Designing an antibody Fv against ribosomal protein bL17

An arginine on one strand of the target meets both chains of the starting antibody, with hydrophobic side chains and other basic residues nearby. The target is large ribosomal subunit protein bL17 from Ureaplasma parvum serovar 3. All structures and binding outcomes here are computed predictions, not measurements.

Target: MSYINKPGKTRAWRKMVSRQQVSDVISHGSIVTTKTKAKESQRHVDHLITLAKKNTLASRRAAAAILLGTNQHSADDLLRKLFNELGPKYANRAGGYTRVIKLGNRPGDNTEEAVLQLV

Starting Fv: VH: EVQLVQSGAEVKKPGSSVKVSCKASGYTFTSYYMHWVRQAPGQGLEWIGEIEPEAGVINYNQKFKDRATLTVDKSTSTAYMELSSLRSEDTAVYYCARDTEDEDNELTMHIWGQGTLVTVSS VL: DIQMTQSPSSVSASVGDRVTITCKASQGIYILLAWYQQKPGKSPKLLIYARKNLHSGVPSRFSDSGSGTDFTLTISSLQPEDFATYFCQQALRRPSTFGGGTKVEIK

Predicted starting complex, target first:
Amino acid sequence: MSYINKPGKTRAWRKMVSRQQVSDVISHGSIVTTKTKAKESQRHVDHLITLAKKNTLASRRAAAAILLGTNQHSADDLLRKLFNELGPKYANRAGGYTRVIKLGNRPGDNTEEAVLQLV
Amino acid sequence: EVQLVQSGAEVKKPGSSVKVSCKASGYTFTSYYMHWVRQAPGQGLEWIGEIEPEAGVINYNQKFKDRATLTVDKSTSTAYMELSSLRSEDTAVYYCARDTEDEDNELTMHIWGQGTLVTVSS
Amino acid sequence: DIQMTQSPSSVSASVGDRVTITCKASQGIYILLAWYQQKPGKSPKLLIYARKNLHSGVPSRFSDSGSGTDFTLTISSLQPEDFATYFCQQALRRPSTFGGGTKVEIK
């Protein structure tokens, strides 16, 4: 069911955009977006890393439901990267697997941009 | 005073390994990334990688991933860089460096060690 | 990897001259660029990062400009202690990469 938060956008559309941003971070290690979107996506990337550290059939299925393909990796490639590379990489870190780096305001509309990247 | 003090110069044969130490003082060792950078004679700077000392998270430059090993000893506030399968092209000054205090500039290096010359010759 | 192209490779100048060093990134890095000074036999010293700040103890004659891909370091009036090699560094993505350096020499 669509739920309208803003004119011209649906809940399904916002979910797809969020999934693509999160998948891009896993695939490329970082993205550039608005500070607000970076903070929102940060929770989801941290969640994906937590799933990778658990490394159960259930956690793999949950991650597979989130990940999309990127220009560099298929969704299956990203799932393998997440569980085989990133999970082990962060095994000893209790949390906070990403950071948000402030880039300042873009010209014209004063919107703050940021980098969301894996630590 | 914040300082990074590195181990002394090394002369190595091709095919061997070197382990350079970097002892930190004057700050909370586990609160900052430690970077490793090298500089061949008459050349520019090349980033080898970084280590987050608390959890041991490492990011390598892919060029060095198969030969470089970054570690820390939190109890002595010391970082280590080991480079294996040395070649003459690995002759360089190796630096450790700590990032800035500005959380928005993790890859920018404020405090540098004095450098360790590693010479690889037959 | 982001390639950093620095020019010129060397410049001969006299005390009091205005010196300009340029750095070009192979892709946009926003403002995430640092400049370092290195004197012979010494470690690099951070001068400027993220275009917004000079570190304590860096003279006001050092300034930078640019964003995106094209950046410039300017020394407005060269002093004897400024004869050194200068490097730029992109701090956006791993691996962090450096320009090839610009040696500023006495004319």

Numbering is sequential along each chain. Binder residues are marked heavy or light, and unmarked residues are the target's. Each trial modifies the incumbent, the best design so far, and its substitutions carry forward only if it replaces that design.

Q: Heavy T108, in CDR-H3, has no steady target contact. Does heavy T108V damage the interface?

A: Yes, predicted binding suffers, and the incumbent stays. The valine makes no steady contact either. Light L92 gains packing against V115, but heavy E106 loses its salt bridge to R99, so the cost may come indirectly through the loop's shape.

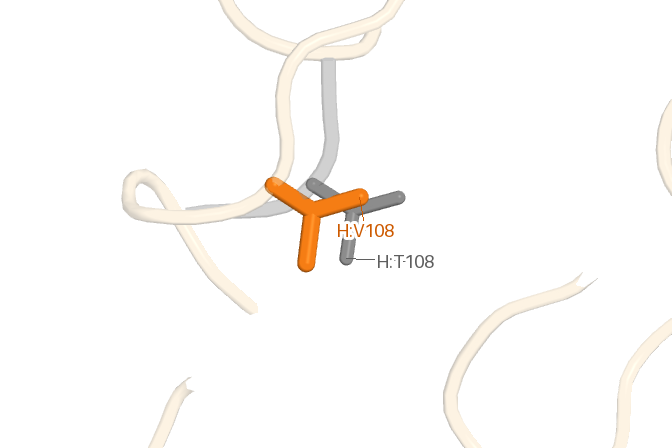
Heavy T108V, with no target residue near enough to draw; close-ups show old side chains in gray, new ones in orange and target residues in blue. Each close-up shows one of several predicted models, with close polar atoms joined by dashes; the text counts only contacts that most of the models share.

Q: Light R93, in CDR-L3, hydrogen-bonds to S30. How does binding shift, if at all, with light R93Y?

A: Predicted binding stays about level, so the substitution is dropped. The tyrosine only grazes S30 and V32, while light L92 gains V115 and light L32 loses L103. The hydrogen bond to S30 appears dispensable.

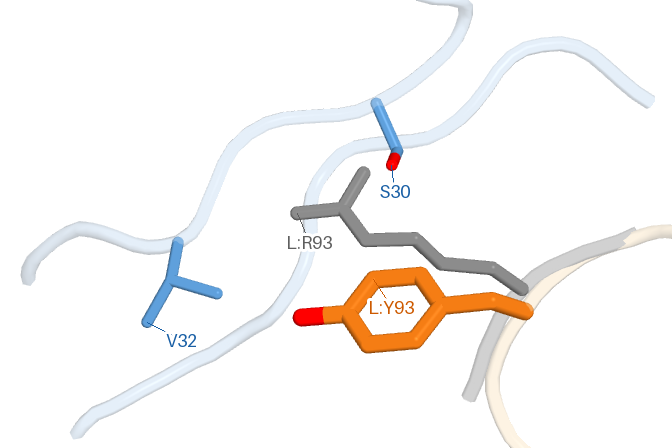
Light R93Y with target S30 and V32.

Q: Heavy Y33, in CDR-H1, hydrogen-bonds to R99. Is heavy Y33D a help, a hindrance or neither?

A: Neither, by prediction, and the incumbent stands. The aspartate scarcely reaches R99, perhaps being too short to exploit its opposite charge. Light L92 gains V115, while the heavy E106 salt bridge and the light R93 hydrogen bond disappear.

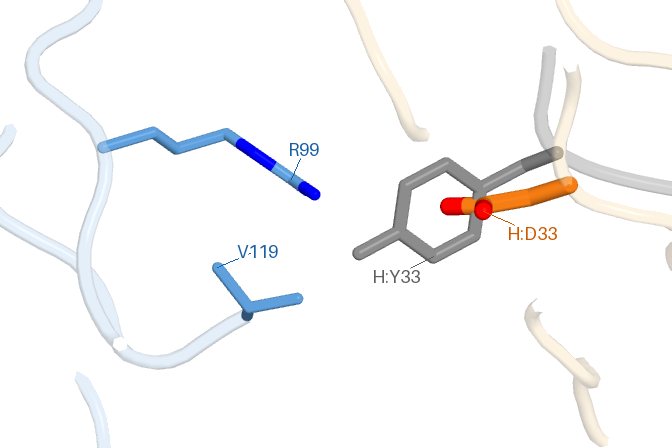
Heavy Y33D with target R99 and V119.

Q: Heavy A55, in CDR-H2, rests against target R93. Would heavy A55Q hurt the binder's grip?

A: Yes, the modelled grip weakens greatly, and alanine stays. The binder has no reliable placement on the target, so contacts cannot explain the loss.

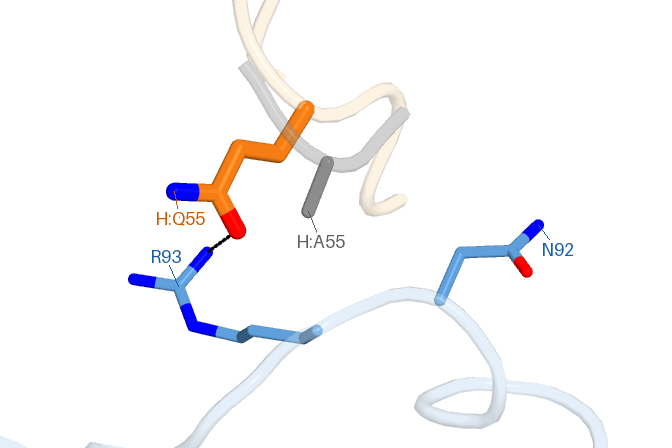
Heavy A55Q with target N92 and R93.

Q: Heavy Y33 bonds to R99, and heavy E52 forms a salt bridge with target R93. Heavy V57 lies against target K89, Y90 and R93, and light Y30 against V32 and L103. Does heavy Y33W+E52Y+V57Y with light Y30Q damage the interface?

A: Yes, binding is predicted to suffer badly, and the set is discarded. No trustworthy pose emerges. Added bulk, a lost charge pair or reduced hydrophobic cover could each contribute, but this trial cannot separate them.

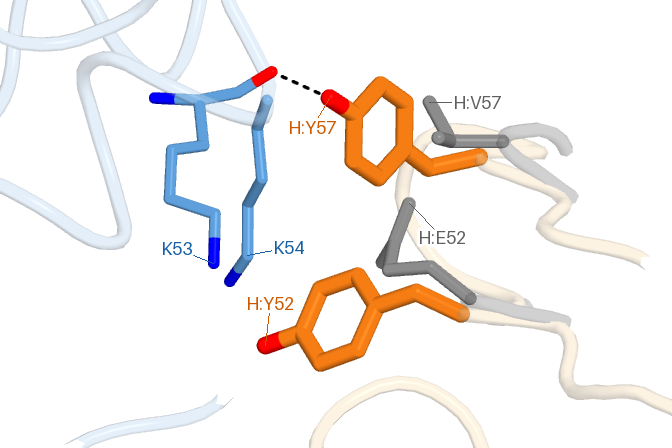
Heavy V57Y+E52Y with target K53 and K54, the old binder overlaid on the new pose.

Q: Heavy V57, in CDR-H2, sits against the target's helical K89 and Y90 and loop residue R93. How does binding shift with heavy V57Y alone?

A: It shifts far downward in the prediction, so valine remains. The pose is again uncertain. A plausible reading is that an aromatic ring cannot fit where the compact valine does, which could also suffice to explain the previous trial.

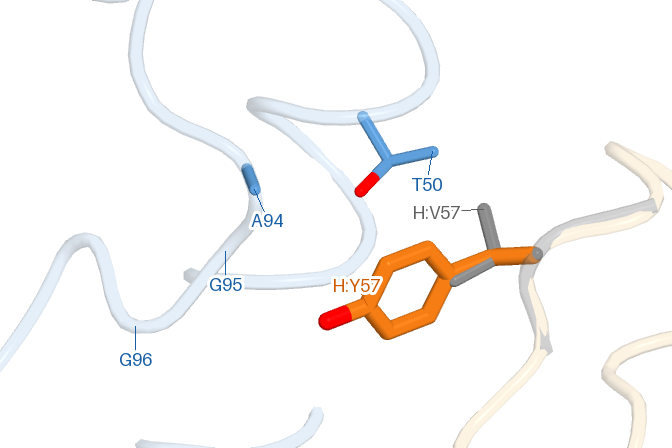
Heavy V57Y with target T50, A94, G95 and G96, the old binder overlaid on the new pose.

Q: Heavy A55 touches target R93. In CDR-H3, heavy D104 contacts I101 and K102 and bonds to the K102 backbone, heavy E106 pairs with R99, and heavy M109 has no steady partner. What is the verdict on heavy A55G+D104E+E106M+M109F?

A: It is computed to be neither help nor hindrance, and is not kept. The glycine skims target N92 and R93, the new glutamate forms a salt bridge with K102, the methionine lies along R99, and the phenylalanine finds no partner. Heavy Y33 trades its R99 bond for packing against V119. Gains and losses may cancel.

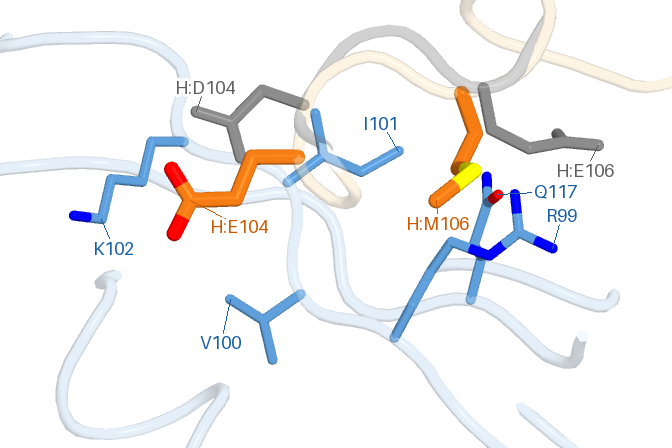
Heavy D104E+E106M with target R99, V100, I101, K102 and Q117.

Q: Heavy A55 meets target R93, heavy I58 brushes K89, heavy D104 holds I101 and K102, and light R93 bonds to S30. Would heavy A55W+I58Q+D104Q with light R93L hurt the grip?

A: No, binding is expected to hold steady, and the incumbent stays. The tryptophan covers target R93 and A94, heavy Q58 still brushes K89, and heavy Q104 keeps the backbone bond, which needs no charge. The leucine hardly meets S30, and heavy Y33 loses its R99 bond. Since tryptophan fits here, size alone seems not to explain the heavy A55Q result.

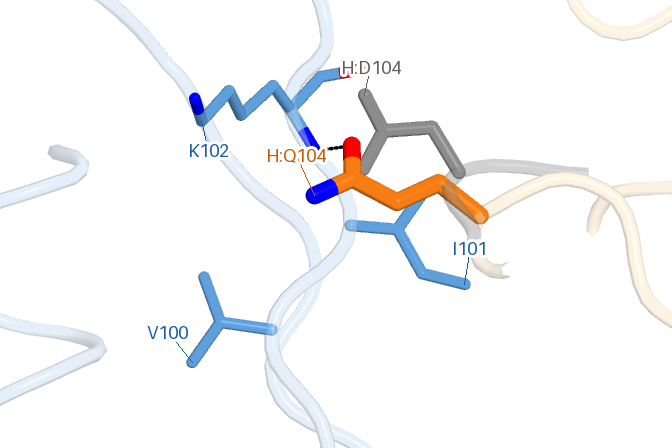
Heavy D104Q with target V100, I101 and K102.

Q: Heavy Y33 and heavy E106 both engage R99. Light R94 sits near that like charge and bonds to the L118 backbone. Does heavy Y33W+E106M with light R94Y damage the interface?

A: Yes, predicted binding suffers severely, and nothing is kept. There is no dependable pose to inspect. The methionine is tolerated in an earlier combination, so suspicion leans toward the tryptophan or the loss of light R94, though neither is isolated.

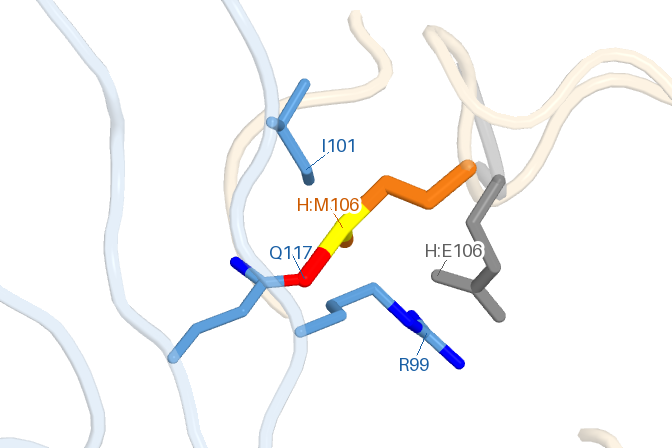
Heavy E106M with target R99, I101 and Q117.

Q: Heavy D104 holds I101 and K102, heavy E106 pairs with R99, light I31 grazes L103, and light R51 has no steady contact. How does binding shift with heavy D104E+E106S and light I31G+R51A?

A: It hardly shifts in the prediction, leaving the incumbent in place. The serine, glycine and alanine make no lasting contacts, and heavy E52 loses its salt bridge. Heavy E103, heavy E104 and heavy N105 now meet R99, which suggests that CDR-H3 can rearrange to compensate.

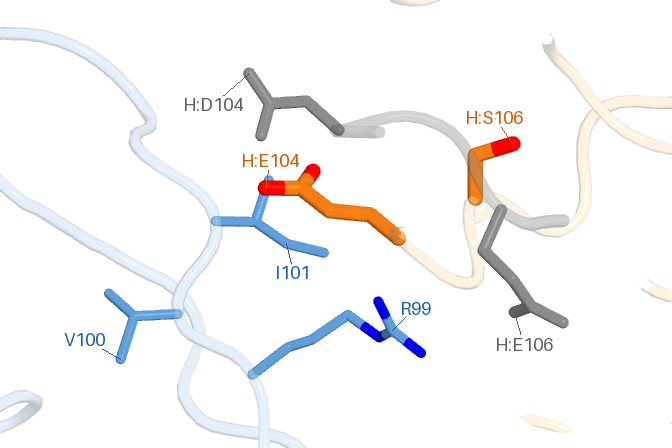
Heavy D104E+E106S with target R99, V100 and I101, the old binder overlaid on the new pose.

Q: Heavy E106 lies against R99 and forms a salt bridge with it. Is heavy E106Y a help, a hindrance or neither?

A: A large predicted help, and this variant becomes the incumbent. The tyrosine keeps contact with R99 and extends to I101 and Q117. An aromatic ring can lie against an arginine while covering neighbouring hydrophobic surface, which probably outweighs the lost charge pair. Methionine, which reaches only R99, and serine bring no such gain in their combinations.

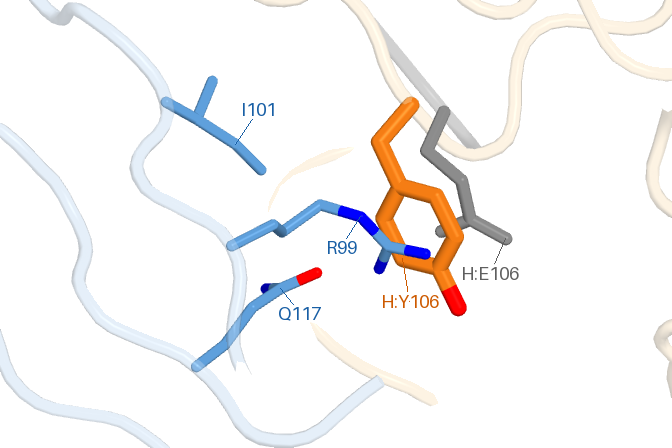
Heavy E106Y with target R99, I101 and Q117.

Q: Heavy Y33 now only skims target R93, R99 and V119. Light I31 grazes L103, while heavy T100 and light R51 lack steady contacts. Would heavy Y33F+T100G with light I31N+R51T hurt the grip?

A: No, the modelled grip improves, and all four substitutions carry forward. The phenylalanine settles against V119, as does heavy V57, and heavy E103 packs against R99. The asparagine still grazes L103, and the other two remain without partners. Removing the hydroxyl may suit the nonpolar V119, but the credit belongs to the set.

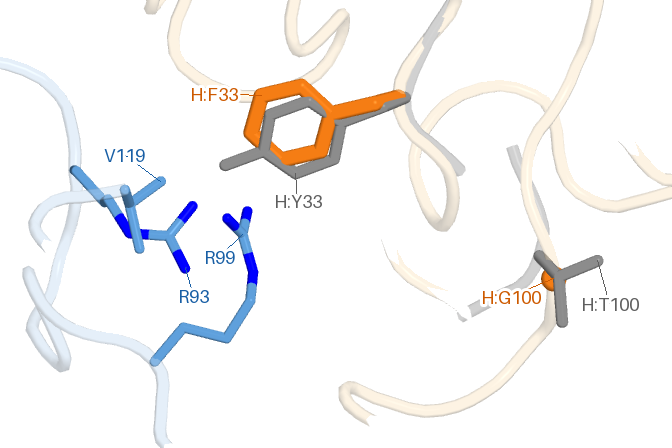
Heavy Y33F+T100G with target R93, R99 and V119.

Q: Heavy E54 in CDR-H2, and heavy E101 and heavy T108 in CDR-H3, make no steady target contact. Does heavy E54K+E101P+T108V damage the interface?

A: No, predicted binding benefits, giving a new incumbent. None of the new side chains engages the target, so contacts do not explain the gain, although proline might stiffen the loop. Heavy T108V is unfavorable alone in the starting design, so its effect either depends on context or is outweighed here.

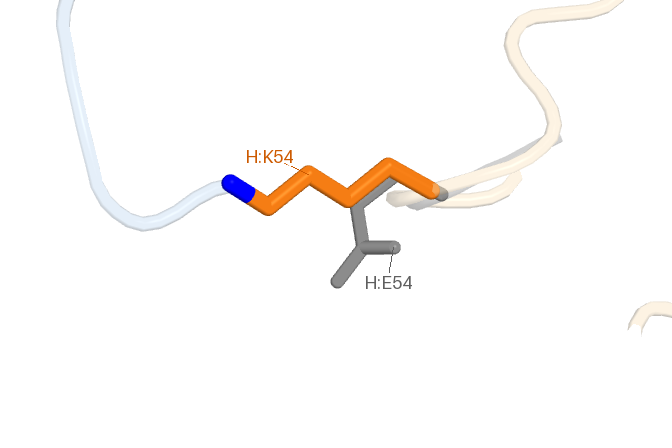
Heavy E54K, with no target residue near enough to draw.

Q: Heavy Y106 covers R99, I101 and Q117, and light Y30 covers V32 and L103. Light R94 bonds to the L118 backbone near K89 and R99. How does binding shift with heavy Y106Q and light Y30V+R94M?

A: Computed binding shifts sharply downward, and the incumbent stands. The binder cannot be placed with confidence. Removing both rings and the arginine plausibly strips away too much of the interface, though their shares are unknown.

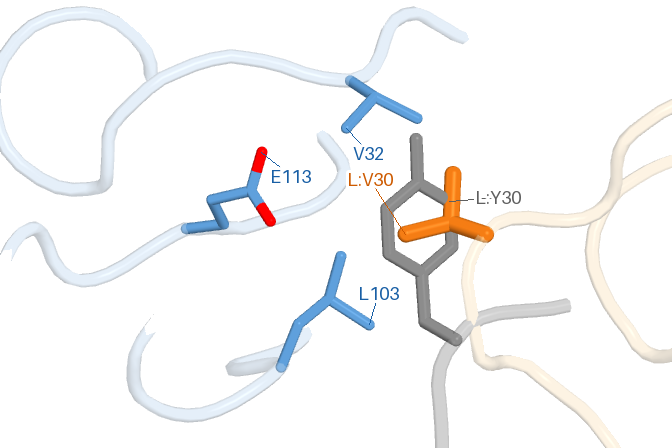
Light Y30V with target V32, L103 and E113.

Q: Heavy Y106 spans R99, I101 and Q117, and light R94 bonds to L118, while heavy D99 and light H55 have no steady partners. What is the verdict on heavy D99G+Y106E with light H55Q+R94P?

A: A large predicted hindrance, so the set is dropped. Heavy E106 and heavy E50 form salt bridges with R99, but the ring's packing is gone. The proline only brushes R99 and Q117, without the L118 bond, and heavy D104 loses its packing and salt bridge with K102. Charge pairing at R99 apparently cannot make up for these changes.

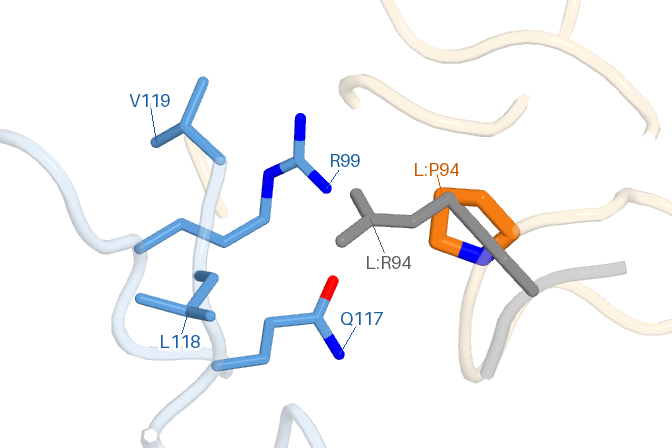
Light R94P with target R99, Q117, L118 and V119.

The best design overall carries heavy Y33F+E54K+T100G+E101P+E106Y+T108V and light I31N+R51T. It has a confidently modelled interface and is predicted to bind far better than the start.

Final Fv: VH: EVQLVQSGAEVKKPGSSVKVSCKASGYTFTSYFMHWVRQAPGQGLEWIGEIEPKAGVINYNQKFKDRATLTVDKSTSTAYMELSSLRSEDTAVYYCARDGPDEDNYLVMHIWGQGTLVTVSS VL: DIQMTQSPSSVSASVGDRVTITCKASQGIYNLLAWYQQKPGKSPKLLIYATKNLHSGVPSRFSDSGSGTDFTLTISSLQPEDFATYFCQQALRRPSTFGGGTKVEIK

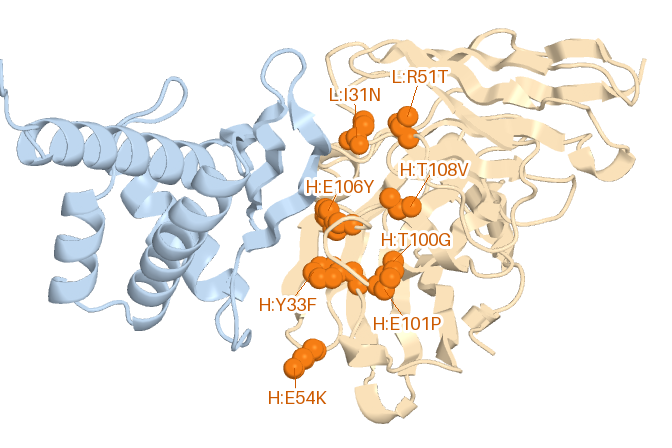
The whole final complex, with the target pale blue, the binder pale orange and side chains that differ from the start as orange spheres.

The predictions most clearly favor tyrosine at heavy 106, lying across R99, I101 and Q117. Around it, the favored design covers nonpolar surface: heavy F33 meets V119, a compact heavy V57 meets K89, Y90 and V119, and light Y30 and light L32 together cover V32, I101 and L103. Acidic heavy E52 and heavy D104 pair with target R93 and K102 respectively, although level-ranking variants manage without those charge pairs. Light 93 tolerates both tyrosine and leucine.

The predictions disfavor tyrosine at heavy 57 and glutamine at heavy 55, each tested alone. Tryptophan at heavy 33 and replacements of light Y30 or light R94 appear only in combinations that fare far worse, so they are best avoided on weaker evidence. Light R94 seems worth keeping for its backbone bond despite the nearby positive charges. Basic as this site is, the predictions favor an aromatic ring at heavy 106 over an acid that simply matches the charge of R99.